Scientist: The target is a bacterial carbonic anhydrase, with this sequence: MDSSRTLLEHNRQWAARIKADDPTFFEQLSAQQTPEYLWIGCSDSRVPANQILGMMPGEIFVHRNIANVVIHTDLNCQSVIQYAIEVLKVKHVIVCGHYGCGGVMAAMGSSQFGLIDNWLRNIKDVYRRHASELDALSDEAERVNKLCEYNVLAQLENVCHTTTIQNAWARGQELHVHGWIYSVRDGLIRDLRSTVSAPDQLATVYQVECELPSPDA

The starting minibinder is: SSISQEEYEQIVIEEAEILAASGDRNDIFEAVGSVGNLLLATDSAESKRRLFRAMKKIIDGIEDPKMKEFLERLAEKAFENSMRELAEKLS

Here is the predicted structure of the unmutated complex.
Amino acid sequence: MDSSRTLLEHNRQWAARIKADDPTFFEQLSAQQTPEYLWIGCSDSRVPANQILGMMPGEIFVHRNIANVVIHTDLNCQSVIQYAIEVLKVKHVIVCGHYGCGGVMAAMGSSQFGLIDNWLRNIKDVYRRHASELDALSDEAERVNKLCEYNVLAQLENVCHTTTIQNAWARGQELHVHGWIYSVRDGLIRDLRSTVSAPDQLATVYQVECELPSPDA
Amino acid sequence: SSISQEEYEQIVIEEAEILAASGDRNDIFEAVGSVGNLLLATDSAESKRRLFRAMKKIIDGIEDPKMKEFLERLAEKAFENSMRELAEKLS
């Protein structure tokens, strides 16, 4: 089996191309990373953040999971959010879904898949919140795609509800949380026009009482 | 075929160690986070200690001092809080 050796050869060629363009790239990358963006996207291999945004390694901090779900008790996602905000001090968090998402489609059905069923219930909860509008759509593909959009908006809200994000705003940190959606059909990202930049854009029930930074660290 | 909880935990640890060995920041966070999620989910103090040791081993290998310090603090807090909650459930 030489497929793994082929990948190592591709890696060497990739690094050589990067060094040819900028001989100091890997030295600079190893010394410090200061991305301005956190990307929360789907694990679907057709949605690679760096490639579709034309970004190099180090320019974007990336978290991917099935259906770009943000669960408040998920240490993986939440540690990424906290690091991005508190250490990297990114200015933008992008929740980016995609049309035709397999996880969203799975959540709309009644089949069992195993442990992922529990994960998918987070998306079923989004469906339930928008059931009257979704059920009014007669075309199944249209219904799936609309739920993909609603899911992005729900997960954007979950990011904004975190204590991490709200404390950042309270201390005056510039921070914008965006909801975007990608189409593999044309390779284009669409802005769902849902950006949240301040705590007063949150429903009151989710607003937390933020502590001011201590004058004595 | 079925596997024991301990066998599952060991698979998760081994996969996380392989992933973290890439040295990529995103991979390191995924590795630590995956083990940490399992630590939070288990109801066994022995499992929590084993998973915490695995997290620390991965974190000890981090070269970036800011990322290392951040993940050390996060892992310690997660472990301490999880052990406290477990102790309260048993009391």
């Amino acid at each position: 089996m030489d497929s793994s050796r082929t990948l190592l050869e591709h890696n060497r060629q990739w690094a050589a191309r990067i060094k040819a363009d900028d001989p100091t790239f890997f030295e600079q990358l190893s010394a410090q990373q200061t991305p301005e963006y956190l990307w929360i996207g789907c694990s679907d291999s057709r949605v690679p953040a760096n490639q579709i945004l034309g970004m190099m390694p180090g320019e974007i901090f990336v978290h991917r999971n099935i259906a770009n779900v943000v669960i408040h008790t998920d240490l993986n996602c939440q540690s990424v959010i906290q690091y991005a905000i508190e250490v990297l001090k990114v200015k933008h968090v992008i929740v980016c879904g995609h049309y035709g998402c397999g996880g969203v489609m799975a959540a709309m059905g009644s089949s069992q898949f195993g442990l992922i069923d529990n994960w998918l219930r987070n998306i079923k909860d989004v469906y339930r919140r928008h059931a009257s509008e979704l059920d009014a759509l007669s075309d199944e593909a249209e219904r799936v795609n609309k739920l993909c959009e609603y899911n992005v908006l729900a997960q954007l809200e979950n990011v904004c509800h975190t204590t991490t994000i709200q404390n950042a705003w309270a201390r005056g940190q510039e921070l914008h949380v965006h909801g975007w959606i990608y189409s593999v059909r044309d390779g284009l990202i669409r802005d769902l026009r849902s950006t949240v930049s301040a705590p007063d854009q949150l429903a009151t029930v989710y607003q937390v009482e933020c502590e001011l930074p201590s004058p004595d660290a | 075929s079925s596997i024991s909880q301990e066998e599952y935990e060991q698979i998760v640890i081994e996969e996380a160690e392989i992933l973290a060995a890439s040295g990529d920041r995103n991979d390191i966070f995924e590795a630590v986070g995956s083990v940490g999620n399992l630590l939070l989910a288990t109801d066994s103090a022995e499992s929590k200690r084993r998973l915490f040791r695995a997290m620390k081993k991965i974190i000890d290998g981090i070269e970036d001092p800011k990322m290392k310090e951040f993940l050390e603090r996060l892992a310690e807090k997660a472990f301490e809080n999880s052990m406290r909650e477990l102790a309260e459930k048993l009391s």

Where do they meet?

Colleague: The target offers a helical surface with Leu75, Asn76, Ser79, Val80, Gln82, Tyr83 and Val87, a strand from Phe61 to Arg64, and loop residues Thr73 and Asp74. The binder faces this with its second helix, bearing Arg25, Asn26, Phe29 and Asn37, and its fourth, bearing Lys66, Met67, Phe70 and Leu74. Every structure and outcome here is computed, not measured.

Scientist: Taking that binder as the parent, what happens on mutating asparagine 37 to phenylalanine?

Colleague: The mutant ranks far worse. Asn37 hydrogen-bonds to the target's Asp74 and the backbone of Leu75, and rests against that leucine. A phenyl ring can make neither bond, which probably matters, though the mutant has no reliable pose to inspect.

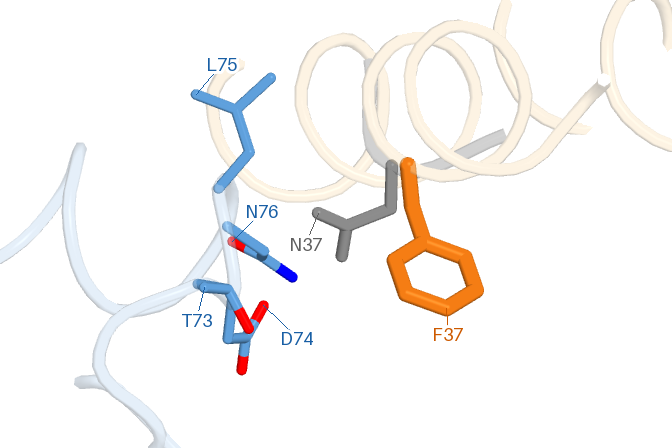
Asparagine 37 to phenylalanine, with the old side chain in gray, the new one in orange, and target residues Thr73, Asp74, Leu75 and Asn76 in blue. Throughout, dashed lines are the polar contacts of just the one model drawn; some don't hold up in repeat predictions, and the text doesn't count them.

Scientist: What about asparagine 26 to glycine together with glycine 33 to phenylalanine?

Colleague: That pair comes out far behind in the prediction. In the parent, Asn26 touches the target's Val62 and hydrogen-bonds to its backbone, while Gly33 just grazes the target's Leu75 and Asn76. The mutant's placement is uncertain. Glycine at 26 might loosen the second helix, or a ring at 33 might crowd the target, but the two effects can't be separated.

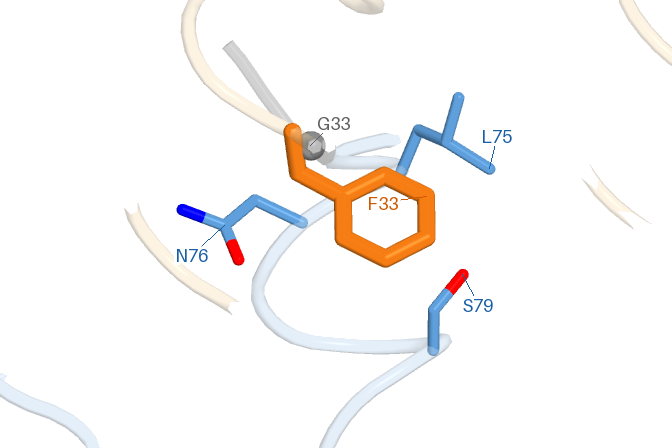
Glycine 33 to phenylalanine, beside target residues Leu75, Asn76 and Ser79.

Scientist: And arginine 25 to leucine with leucine 40 to tyrosine?

Colleague: It ranks far worse. Arg25 hydrogen-bonds to the target's Gln33 and lies against it and Phe61. Leu40, farther along the second helix, only brushes the target's Thr73 and Leu75. The lost bond or tyrosine's bulk could be responsible, but no dependable structure emerges to decide between them.

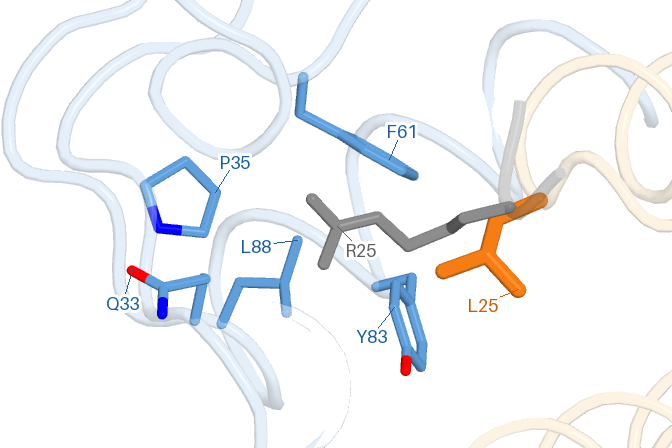
Arginine 25 to leucine, with target residues including Gln33, Phe61 and Tyr83.

Scientist: How does asparagine 26 to tryptophan fare alongside phenylalanine 29 to tryptophan?

Colleague: Far behind the parent, with no settled pose. Phe29 nestles among the target's Phe61, Ser79, Val80 and Tyr83, a largely hydrophobic patch between strand and helix. Two large indole rings about a turn apart may not fit, and Asn26's bond to the strand is given up too.

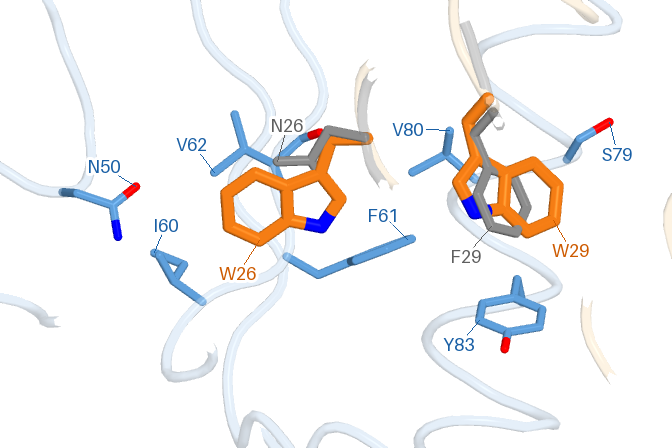
Phenylalanine 29 to tryptophan and asparagine 26 to tryptophan, with target residues including Phe61, Val62, Val80 and Tyr83.

Scientist: On the fourth helix, what do lysine 66 to arginine and leucine 74 to serine do?

Colleague: Together they rank worse. Lys66 leans on the target's Val87, and Leu74 on its Leu75 and Ser79. Arginine keeps the charge and a long chain, whereas serine removes hydrophobic surface, so chemistry points to the serine. That is only an inference, since both change at once and the new contacts are unresolved.

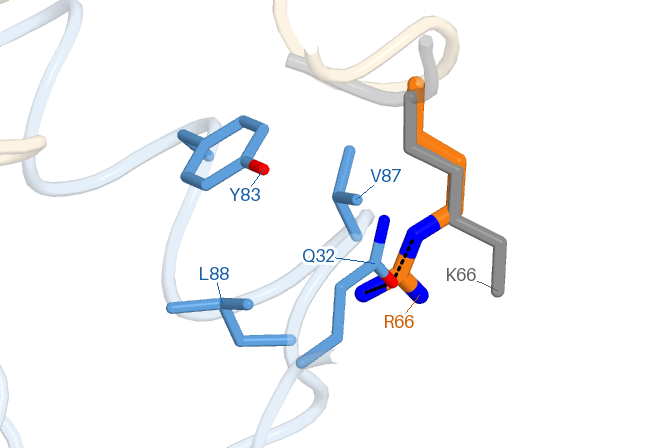
Lysine 66 to arginine, near target residues Gln32, Tyr83, Val87 and Leu88.

Scientist: What about phenylalanine 29 to methionine alone?

Colleague: It comes out behind, and can't be placed with confidence. Methionine is hydrophobic, but its flexible chain probably replaces only part of what a flat ring offers the target's Phe61 and Tyr83.

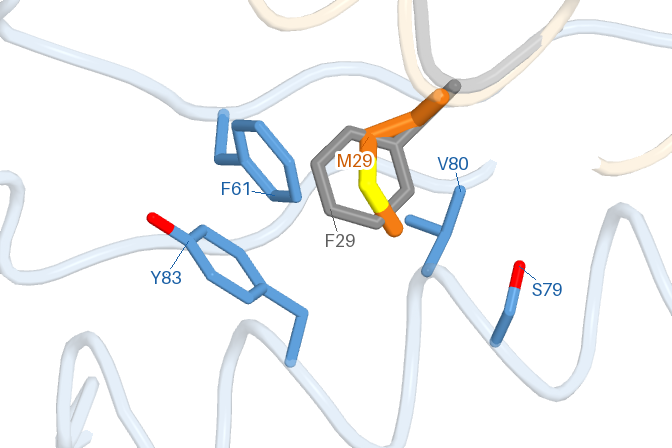
Phenylalanine 29 to methionine, among target residues Phe61, Ser79, Val80 and Tyr83.

Scientist: And glutamate 30 to aspartate?

Colleague: This mutant ranks better and becomes the parent. On the second helix, Glu30 makes only glancing contact with the target's Asn76, whereas Asp30 hydrogen-bonds to it. The charge is unchanged, so the gain probably comes from geometry: a chain shorter by one carbon seems to hold the carboxylate where the amide can donate to it.

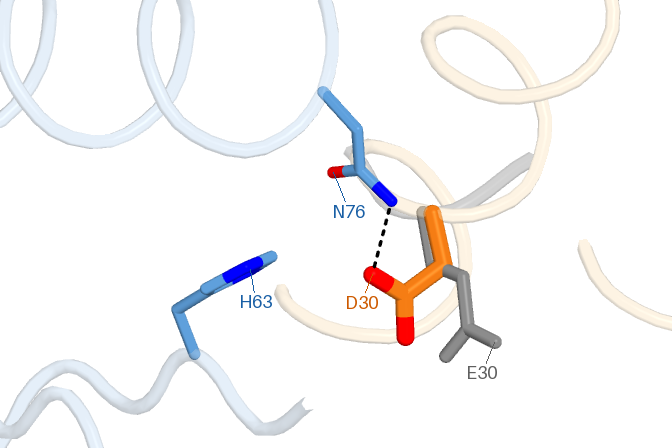
Glutamate 30 to aspartate, beside target residues His63 and Asn76.

Scientist: From that parent, what comes of asparagine 26 to leucine plus leucine 74 to serine?

Colleague: The pair ranks far worse, and its pose is unreliable. Leucine's side chain can't reproduce Asn26's hydrogen bond to the target's Val62, and serine offers little cover for the target's Leu75. Both helices may lose some hold, though neither mutation is tested alone.

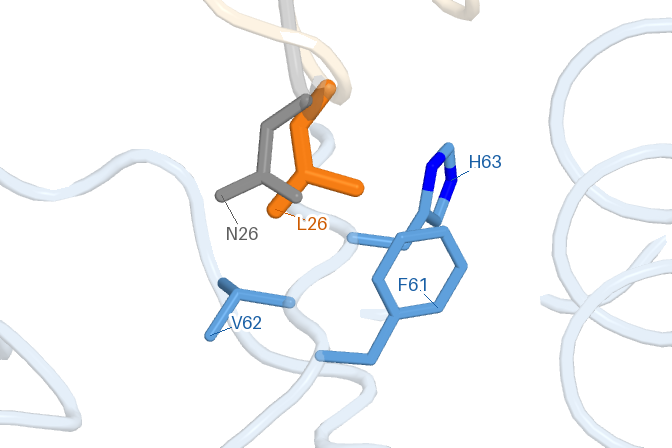
Asparagine 26 to leucine, next to target residues Phe61, Val62 and His63.

Scientist: What about asparagine 26 to glutamate?

Colleague: It comes out ahead in the prediction, so Glu26 joins Asp30 in the parent. Glutamate still lies against the target's Val62 but drops the backbone hydrogen bond, so that bond is evidently dispensable. These contacts don't explain the gain. One possibility is that a negative charge suits a strand that also carries the target's Arg64.

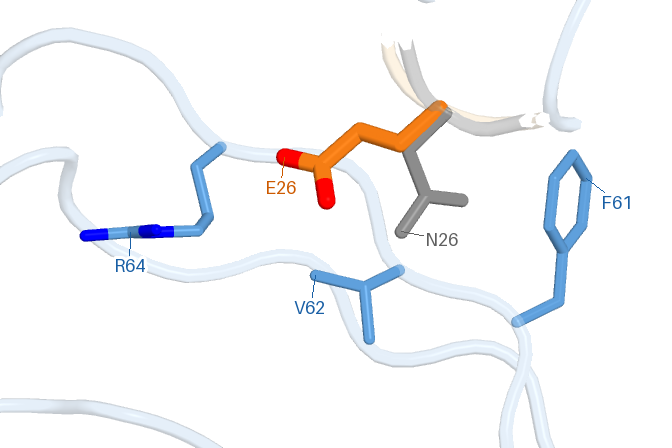
Asparagine 26 to glutamate, with target residues Phe61, Val62 and Arg64.

Scientist: How does lysine 66 to proline do?

Colleague: It ranks about the same, and the parent keeps its lysine. Lys66 rests on the target's Val87, while Pro66 only skims Val87 and Tyr83. That suggests neither the lysine's contact nor its charge contributes much.

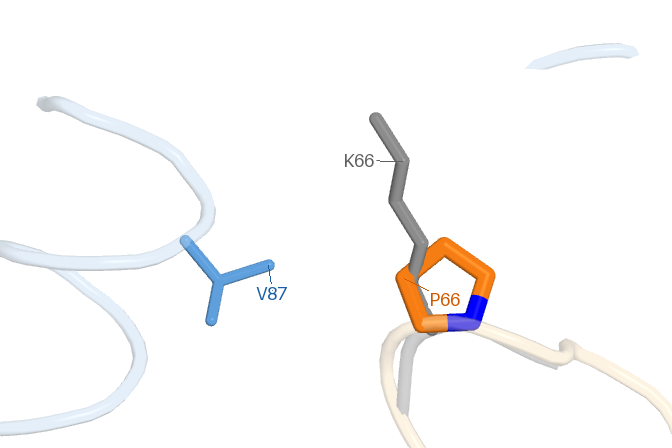
Lysine 66 to proline, beside target residue Val87.

Scientist: And its neighbor, methionine 67 to arginine?

Colleague: That one falls far behind. Met67 sits against the target's Tyr83, a sulfur-bearing chain on an aromatic ring. Arginine would bring a charged group into fairly nonpolar surroundings, where shedding water is costly. That is a likely reason, but the mutant yields no trustworthy pose of its own.

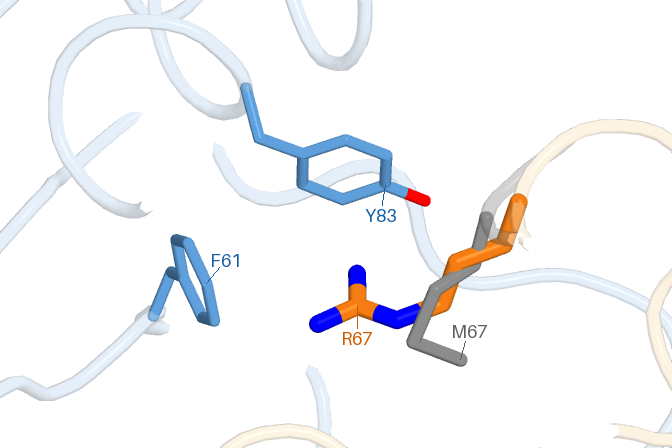
Methionine 67 to arginine, laid onto the parent's pose, with target residues Phe61 and Tyr83.

Scientist: What happens with aspartate 30 to glutamate and asparagine 37 to serine?

Colleague: The mutant ranks far worse, with its position on the target unclear. It trades Asp30, which bonds to the target's Asn76, for the glutamate that ranks lower in the earlier comparison. Serine may also be too short to reach both the target's Asp74 and the Leu75 backbone, though its share of the loss is unknown.

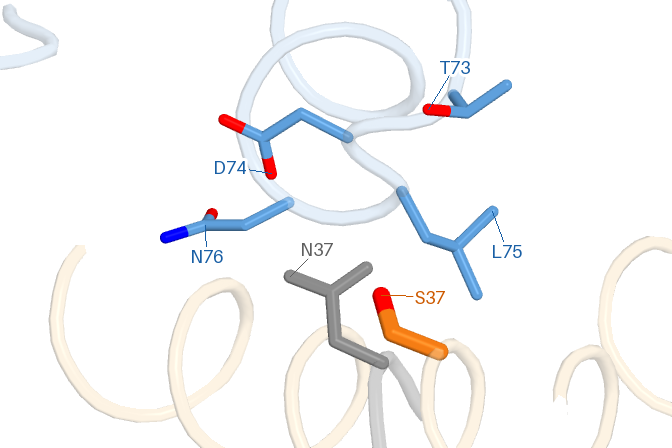
Asparagine 37 to serine, near target residues Thr73, Asp74, Leu75 and Asn76.

Scientist: And glutamate 26 to lysine with aspartate 30 to asparagine?

Colleague: They come out far behind. The parent's Glu26 touches the target's Val62, and its Asp30 bonds to the target's Asn76. The mutant removes both negative charges and adds a positive one, which the target's Arg64 might repel. With two mutations and no firm structure, I can't assign the loss to either.

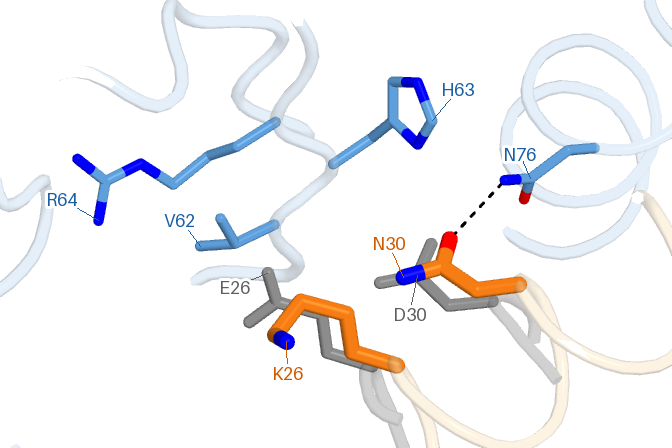
Aspartate 30 to asparagine and glutamate 26 to lysine, with target residues Val62, His63, Arg64 and Asn76.

Scientist: What about phenylalanine 29 to leucine?

Colleague: Leucine ranks far worse, and no convincing pose results. Like methionine, it is hydrophobic but has no ring to set against the target's Phe61 and Tyr83. Together the two single mutants suggest that this patch needs phenylalanine's shape or aromatic character as well as nonpolar surface.

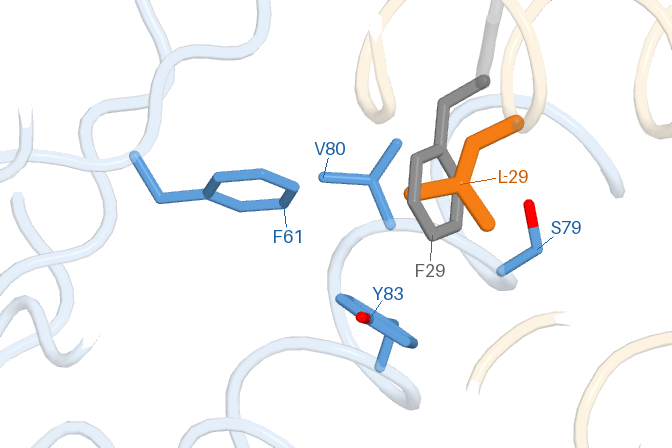
Phenylalanine 29 to leucine, among target residues Phe61, Ser79, Val80 and Tyr83.

Scientist: And arginine 25 to proline with glutamate 72 to glutamine?

Colleague: This mutant ranks better, and both mutations are kept. Pro25 stays against the target's Phe61 but gives up arginine's contact and hydrogen bond with the target's Gln33, so that bond isn't essential. Position 72, on the fourth helix, has no consistent target contact before or after. Proline may offer a compact, rigid surface to Phe61, but the contacts don't establish why the pair gains or which mutation is responsible.

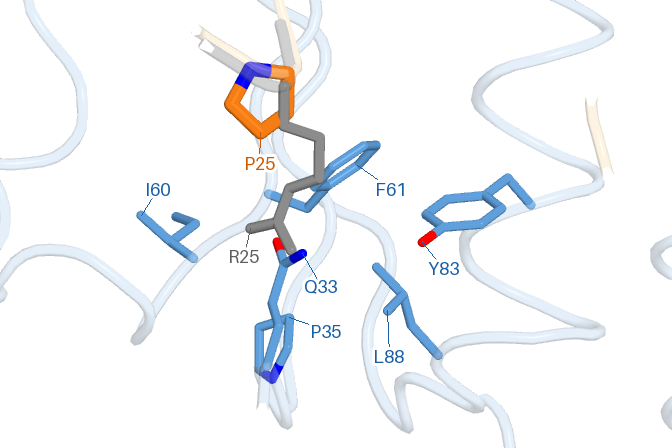
Arginine 25 to proline, with target residues including Gln33, Pro35 and Phe61.

Scientist: Which design is best overall?

Colleague: That one, which ranks far better than the start. It carries arginine 25 to proline, asparagine 26 to glutamate, glutamate 30 to aspartate and glutamate 72 to glutamine: SSISQEEYEQIVIEEAEILAASGDPEDIFDAVGSVGNLLLATDSAESKRRLFRAMKKIIDGIEDPKMKEFLQRLAEKAFENSMRELAEKLS

Its interface is confidently predicted. Here Glu26 forms a salt bridge with the target's Arg64, supporting the idea that charge matters there, and Leu40 settles against the target's Leu75.

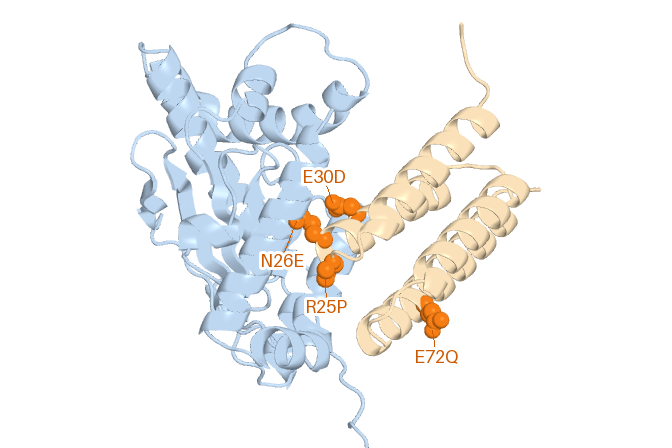
The whole final complex, with the target in pale blue, the binder in pale orange, and side chains that differ from the start as orange spheres.

Scientist: So what does this target want from a binder?

Colleague: On the second helix, the predictions favor phenylalanine at 29, between the target's Phe61 and Tyr83, with well-placed polar groups around it: glutamate at 26 for the target's Arg64, aspartate at 30 for its Asn76, and asparagine at 37 for its Asp74 and Leu75 backbone. Proline is accepted at 25, at least alongside Gln72.

On the fourth helix, they favor nonpolar cover for the target's surface from Leu75 to Val87, supplied by Met67, Phe70 and Leu74, although Phe70 is never varied and Leu74 changes only in pairs. Position 66 looks more tolerant.

They disfavor aliphatic replacements at 29, arginine at 67 and phenylalanine at 37. Less certainly, since the evidence comes from double mutants, they also argue against lysine at 26, serine at 37 or 74, and added bulky rings along the second helix.